User: Which surface of its target, a MoaD/ThiS family protein from Dehalococcoidia, does this nanobody cover?

Target sequence: MKAVNNSISGVEEAVAKYTVEMFGLTSVVSGKRKAEMELGENVKLTDIVHGLKKVAPSLAGEVIHRDTDYLMEGFAFNINGRFYSDDRNLVLKESDRIILLAMATIG

Starting nanobody: DVQLVESGGGLVQPGGSLRLSCAASGRTSSIVATGWFRQAPGKAREFVVAISLSGRIYDAVSLEGRFTISRDNAKNTVYLQINSLRPEDTAVYYCASSRVFLIGETPRPETYDYWGQGTLVTVSS

Backbone model:
């Protein structure tokens, strides 16, 4: 792809690739094991959810709320081994391993 | 919060060329992809070509390389060069942009967040 060797516009590090892995129920609902997307700077969980609704529309109403960029109750992200459901301050990096999972809950 | 304005449409003879422009303004820092769609009379809006901020380009297979997209980041402007125009290229051309670029998937209108008003290209013999 275009190397930024002589680029004058300062687009380096403005865009990165993010991969969301899905297993179990989330993979069944989406029909996918991975969702790949390019996102801009200061990527939050809501940006990932926004992209997921576009990659896998079947997640809306089942795993992700139709009207918001938040997960429905019973689902969470596992990022680098830690679980997150609606952390609004977490900023993601291209190197992060992001997994979308159903959690066992007692409702 | 993002506005897209297309320009450069008009009447052209078959075999001619046009260059369309899409100027973006407003909160453009969140845009990672810009593309062109078109809608001929009586038809659904269809994908033409898109470019991501990283320089990835996706184009519709059926267009045979006649449509070339480029980006001027300093002007927040994306261009569509249309060559070897044919009567079936007659359509309203829409610029669209998105906060996410889907990798490995053909762009669809419903995956774009912001839309311009369109610019008409008419190709007549």
């Amino acid at each position: 792809m275009k190397a930024v060797n002589n680029s004058i516009s300062g687009v380096e590090e403005a865009v990165a690739k993010y991969t969301v892995e899905m297993f179990g129920l989330t993979s069944v609902v989406s029909g996918k094991r991975k969702a790949e997307m390019e996102l801009g700077e200061n990527v939050k969980l809501t940006d990932i959810v926004h992209g997921l609704k576009k990659v896998a529309p079947s997640l809306a109403g089942e795993v992700i709320h139709r009207d918001t960029d938040y997960l429905m109750e019973g689902f969470a992200f596992n990022i680098n081994g830690r679980f997150y459901s609606d952390d609004r301050n977490l900023v993601l990096k291209e190197s992060d391993r992001i997994i979308l999972l159903a959690m066992a809950t007692i409702g | 919060d993002v506005q897209l304005v297309e320009s450069g449409g008009g009447l052209v003879q078959p075999g001619g060329s046009l260059r369309l422009s899409c100027a973006a303004s407003g909160r453009t820092s969140s845009i990672v992809a810009t593309g062109w769609f078109r809608q001929a009379p009586g038809k659904a809006r269809e994908f033409v070509v898109a470019i991501s901020l990283s320089g990835r380009i996706y184009d519709a297979v059926s267009l045979e390389g006649r449509f070339t997209i480029s980006r001027d980041n300093a002007k927040n402007t994306v261009y569509l060069q249309i060559n070897s125009l044919r009567p079936e290229d007659t359509a309203v051309y829409y610029c669209a942009s998105s906060r996410v670029f889907l990798i490995g998937e053909t762009p669809r209108p419903e995956t774009y967040d912001y839309w311009g008003q369109g610019t008409l290209v008419t190709v007549s013999s």

Expert: It covers the target's E36–L39 strand, the helix face bearing H50, G51, K54 and V55, and nearby V15, K17 and K32. CDR3 lies against strand and helix, while CDR2 meets target E38 and V15. Numbering is sequential along each chain, with no antibody scheme. All structures and binding effects here come from a prediction model, not from experiments. Each mutant is compared with the template, the best design so far.

User: In CDR2, S54 hydrogen-bonds to target E38, and in CDR3, T111 touches target K54 and bonds to it through the backbone. What does S54I+T111W do?

Expert: It is predicted to be severely damaging, and no reliable pose emerges. Isoleucine lacks serine's hydroxyl and tryptophan may be too bulky, but either could be responsible.

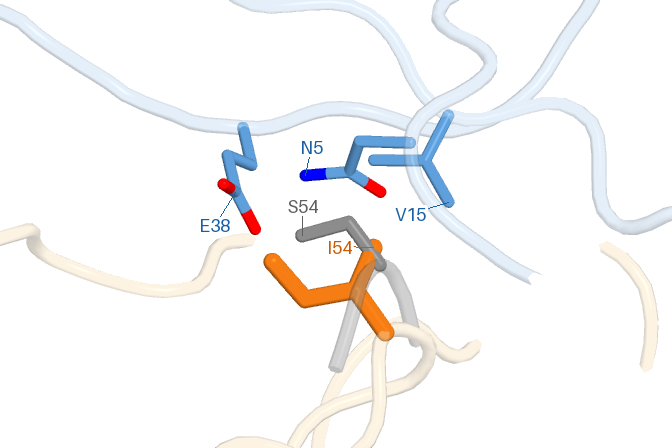
S54I beside target N5, V15 and E38, with the old side chain gray, the new one orange and target residues blue. Each close-up shows one of several predicted models, with close polar atoms joined by dashes; some don't hold up in repeat predictions, and the text doesn't count them.

User: What about L53N+R108K? L53 rests on target V15, and R108 hydrogen-bonds to the backbone of target K54.

Expert: The modelled interface deteriorates. N53 only grazes target E38, and K108 finds no lasting partner. A polar amide probably suits the valine less well than leucine, though both contacts vanish together.

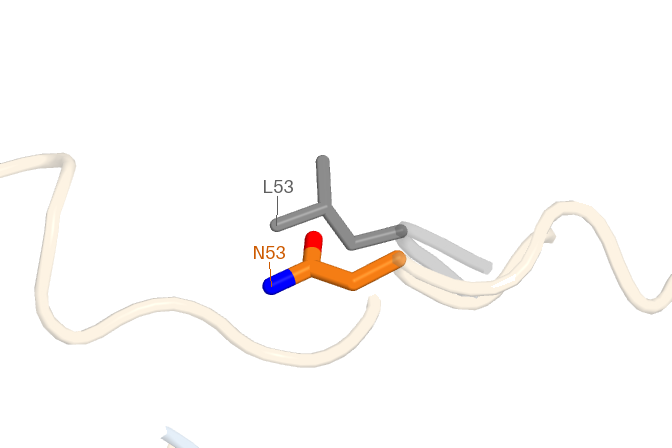
L53N, with the old binder overlaid on the new pose and no target residue near enough to draw.

User: And T111D alone, where the threonine leans on target K54?

Expert: This mutant is less likely to bind, by the model. The backbone bond survives, but the packing goes, and no salt bridge forms despite the opposite charges.

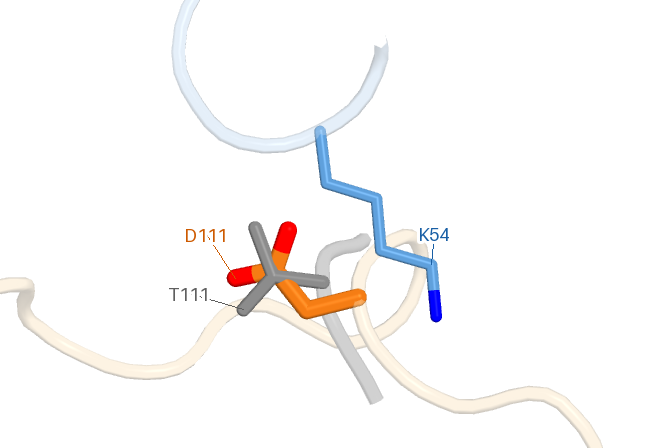
T111D beside target K54.

User: In CDR3, R99 touches and hydrogen-bonds to target H50. I103 lies against target K17, E36, M37 and E38, pairing backbones with E36. How does R99K+I103L fare?

Expert: It is predicted to be advantageous and becomes the template. K99 keeps the packing on target H50 without the hydrogen bond, while L103, another aliphatic residue, keeps all of isoleucine's contacts. These contacts don't explain the gain.

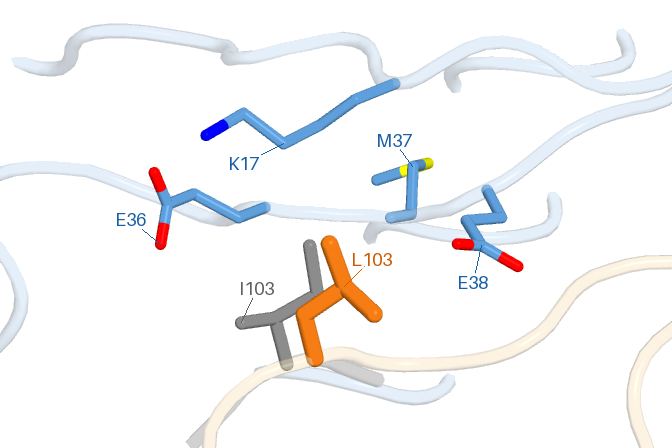
I103L among target K17, E36, M37 and E38.

User: What does T111D do on this template, where the threonine still contacts target K54?

Expert: The modelled interface deteriorates sharply. D111 retains only the backbone bond, and binder V100 also loses touch with target K54, although E105 regains a salt bridge to target K32. Looser packing around K54 may contribute.

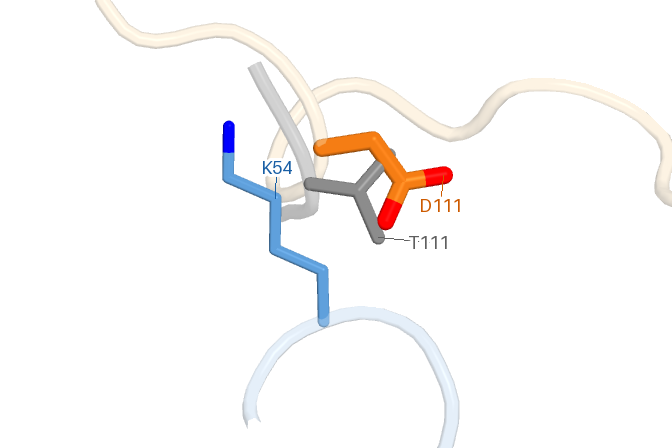
T111D next to target K54.

User: Y58 in CDR2 touches target M1, and L103 sits along the target strand. What happens with Y58F+L103F?

Expert: Binding becomes far less likely, by the model. F58 leaves target M1. F103 touches the same residues as leucine but loses the backbone bond to target E36, so the ring may disturb strand pairing, though Y58F could share the cost.

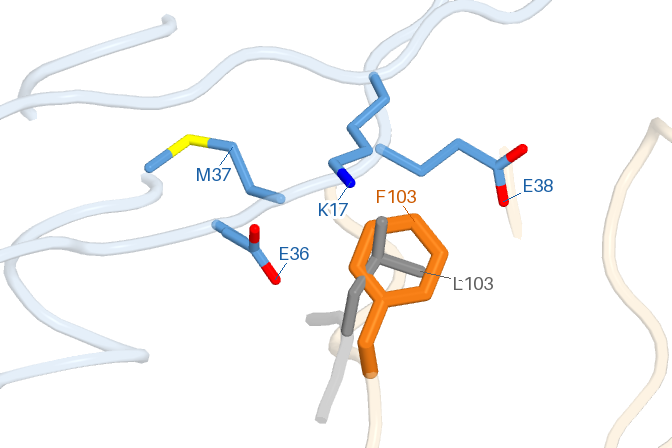
L103F with target K17, E36, M37 and E38.

User: S98 in CDR3 hydrogen-bonds to target K54. What about S98D?

Expert: The modelled interface improves, and this mutant is the new template. D98 forms a salt bridge with that lysine. The charge pairing probably outweighs two lost contacts, binder K99 with target H50 and binder V100 with target K54.

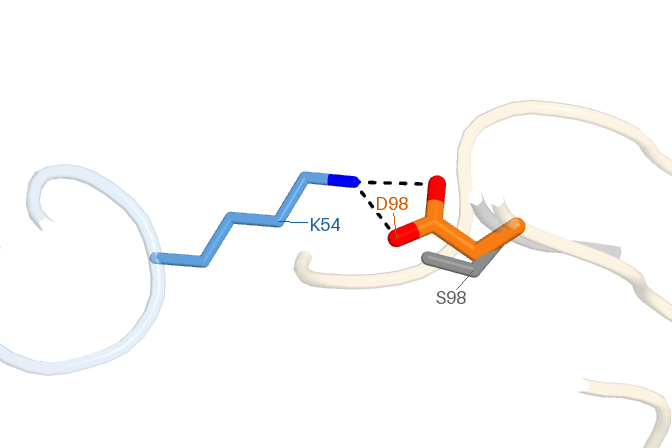
S98D beside target K54.

User: L103 pairs with the target strand, and E105 forms a salt bridge with target K32. How does L103I+E105V do?

Expert: By the model it is more likely to bind, so both mutations join the template. I103 keeps the backbone bond and its packing on target K17, E36 and M37, while V105 merely brushes target K32 and V55. Binder K99 now reaches target D47 with a salt bridge and touches H50 again, binder V32 meets target E38, and R108 loses its bond. The bridge to K32 appears dispensable, but neither mutation can be credited separately.

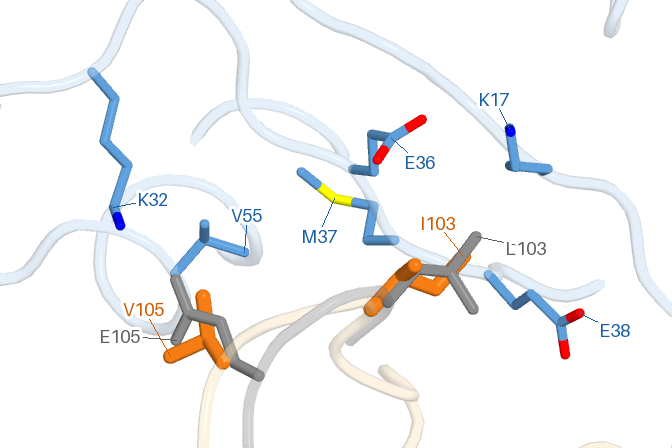
L103I+E105V with target K17, K32, E36, M37, E38 and V55.

User: R56 in CDR2 forms a salt bridge with target E38, close to the like-charged target K17. F101 in CDR3 rests on E38 and pairs backbones with it. And R56K+F101R?

Expert: The pair is predicted to be highly damaging. R101 keeps phenylalanine's contacts and adds a salt bridge to target E38, but K56 disengages, and binder V32, S52 and S54 all lose that glutamate. One new bridge seemingly cannot replace this network.

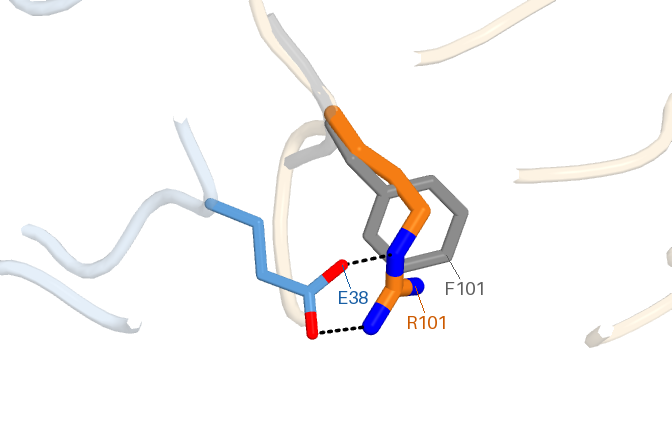
F101R beside target E38.

User: G55 in CDR2 has no lasting target contact, while I103 lies on the strand. What does G55F+I103D give?

Expert: A large deterioration of the modelled interface. The pose shifts, F55 finds no partner, and D103 loses the packing and backbone bond, sitting near the like-charged target E38. Binder S52 and S54 let go of E38 too. Repulsion is plausible, although replacing glycine could also strain CDR2.

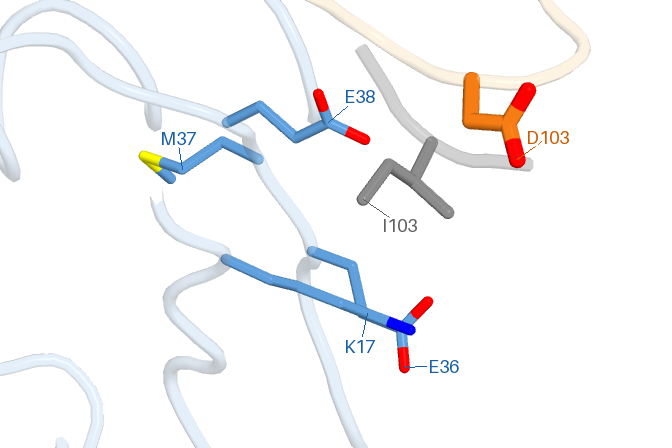
I103D near target K17, E36, M37 and E38.

User: F101 and I103 pair backbones with target E38 and E36, respectively. What about F101N+I103H?

Expert: The model makes this mutant much less likely to bind. In a shifted pose, N101 keeps its contacts and adds a hydrogen bond to target E38, but H103 hardly reaches the strand, and binder S52 and S54 lose E38. These more polar side chains may seat the loop poorly.

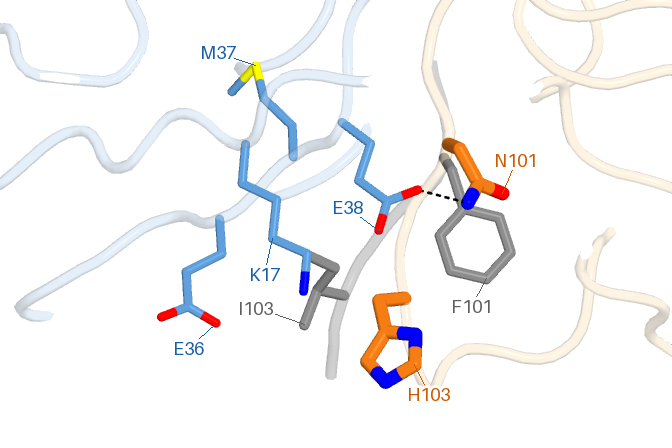
F101N+I103H with target K17, E36, M37 and E38.

User: And T111N, at the threonine that touches and bonds to target K54?

Expert: It is predicted to be tolerated, with no clear gain, so T111 stays. N111 keeps the backbone bond without the packing, while binder L102 leaves target V55 and D113 loses its salt bridge to target K54. Lost packing at 111 is therefore unlikely to explain the aspartate results alone.

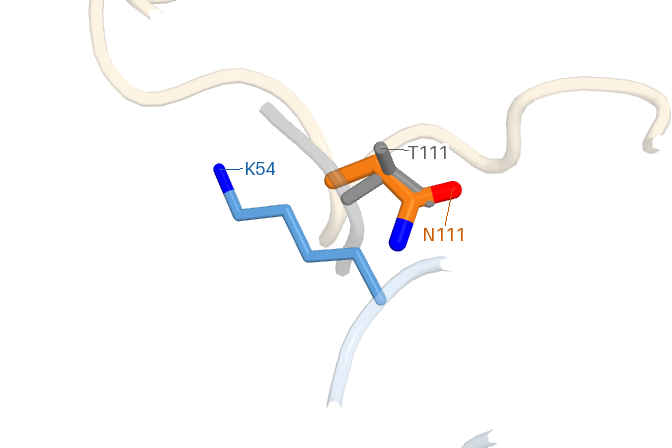
T111N beside target K54.

User: Binder L53 touches target V15, and binder S54 bonds to target E38. How does L53Y+S54K fare?

Expert: The modelled interface deteriorates badly. Y53 reaches target V11 as well as V15, and the new lysine touches V15 and bonds to its backbone. However, positions 52 and 54 both lose target E38, and K99 loses target D47. The added contacts apparently don't make up for those.

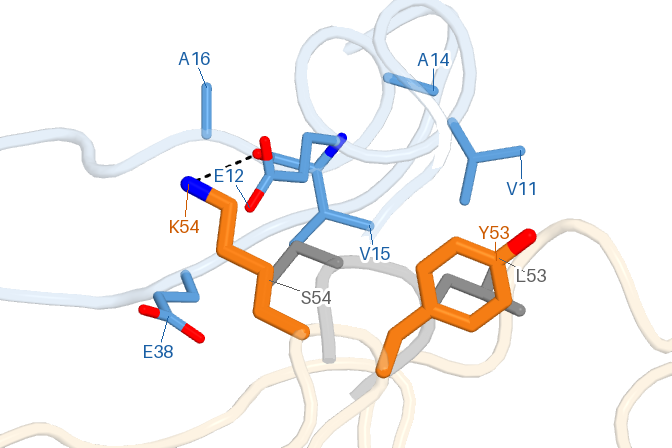
L53Y+S54K with target V11, E12, A14, V15, A16 and E38.

User: What about L53I+T111D, changing the residues that rest on target V15 and K54?

Expert: The predicted likelihood of binding is about unchanged, and the template stays. I53 still touches target V15, and D111 here keeps both backbone bond and packing. Binder R108 gains target P57, while L102 loses target V55 and D113 its salt bridge. Aspartate's effect seems to depend on context, whether L53I or the altered template.

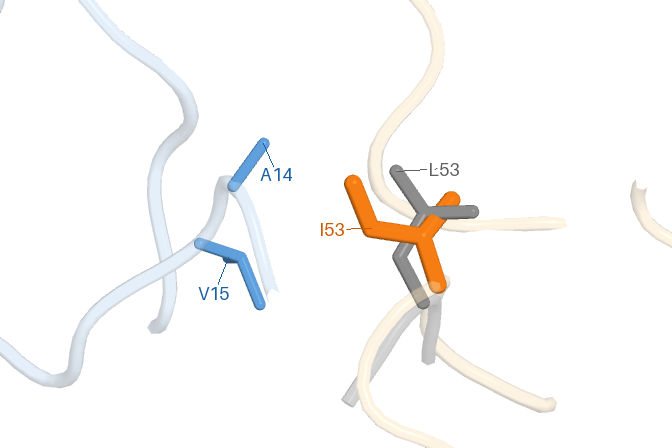
L53I beside target A14 and V15.

User: V100 in CDR3 nestles among target M37, L39, G51 and K54, and I103 lies on the strand. What does V100H+I103Y do?

Expert: It is predicted to be damaging. H100 loses target M37 but touches H50 and hydrogen-bonds to K54 and the backbones of D47 and G51. Y103 preserves strand pairing and bonds to target E38. Binder K99 slips off target H50, and T111 loses its packing. The larger side chains may crowd the loop despite their extra bonds.

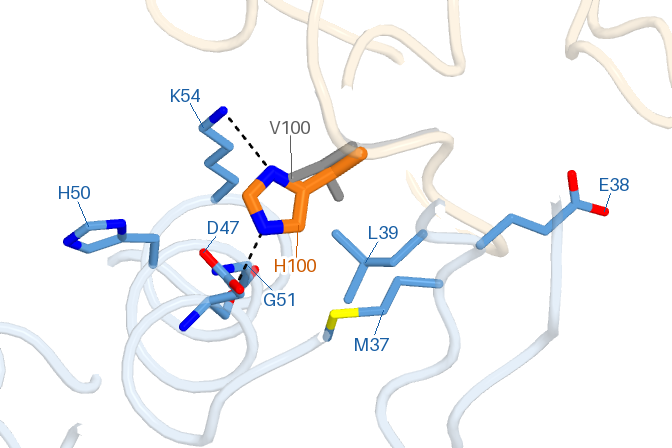
V100H among target M37, E38, L39, D47, H50, G51 and K54.

User: V32 in CDR1 touches target V15, E38 and L39, and S52 in CDR2 hydrogen-bonds to E38. And V32Y+S52N?

Expert: By the model, binding is far less likely, and the nanobody has no dependable placement. Both replacements are larger, so there may be too little room around target E38.

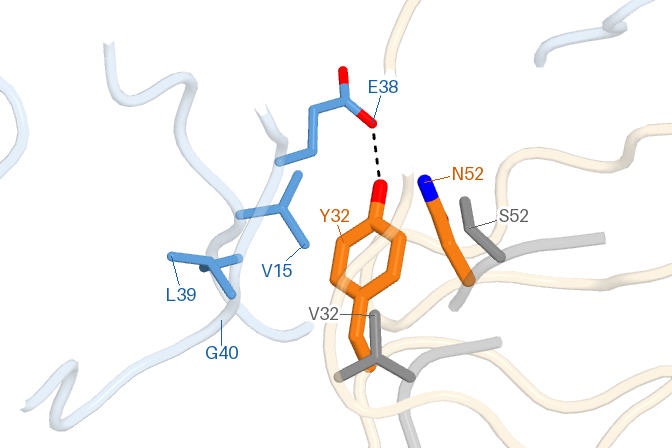
V32Y+S52N with target V15, E38, L39 and G40.

User: D59 in CDR2 makes no consistent target contact, while F101 rests on target E38. What happens with D59Y+F101S?

Expert: The prediction is strongly damaging. The pose moves, with Y59 pairing backbones with target K2 and touching V4, and binder I57 and Y58 also engaging the target's N-terminus. S101 hydrogen-bonds to target E38 and keeps the backbone pairing but not the packing, and K99 loses target D47. Either the missing ring or the new N-terminal contacts could drive the shift.

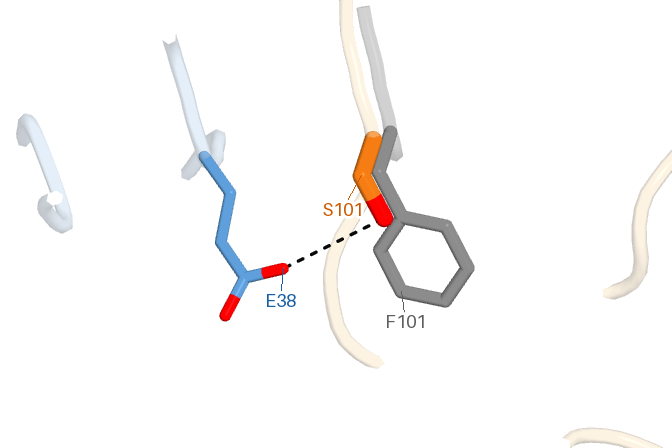
F101S beside target E38.

User: Which design is best overall, and what does this target want?

Expert: The best carries S98D+R99K+E105V, with position 103 back to isoleucine. Its interface is confidently modelled, and it is predicted to be far more likely to bind than the starting nanobody.

Final nanobody: DVQLVESGGGLVQPGGSLRLSCAASGRTSSIVATGWFRQAPGKAREFVVAISLSGRIYDAVSLEGRFTISRDNAKNTVYLQINSLRPEDTAVYYCASDKVFLIGVTPRPETYDYWGQGTLVTVSS

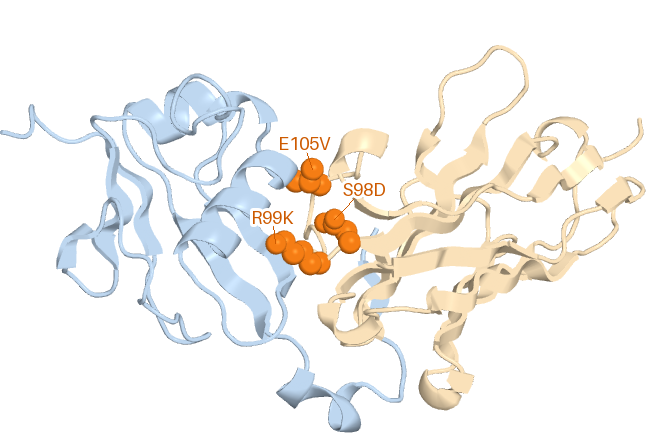
The final complex, target pale blue and binder pale orange, with side chains that differ from the start as orange spheres.

The predictions favor a CDR3 that pairs backbones with target E38 and E36, using phenylalanine at binder position 101 and isoleucine or leucine at 103. Compact V100 fills the space between strand and helix, with L102 against target K54 and V55. On the helix, they favor complementary charges: aspartate at 98 facing target K54, the only isolated gain, and lysine at 99 near target D47 and H50. Position 111 takes neutral threonine or asparagine, and 105 needs no acid.

Around target E38, they favor binder V32, the small hydroxyls of S52 and S54, and R56, with an aliphatic residue at 53 on target V15. They disfavor enlarging 32, 52, 54 or 100, putting rings or an acid at 103, replacing F101 with polar residues and, in some backgrounds, aspartate at 111. Most of these warnings come from paired mutations, so blame at any single position is uncertain.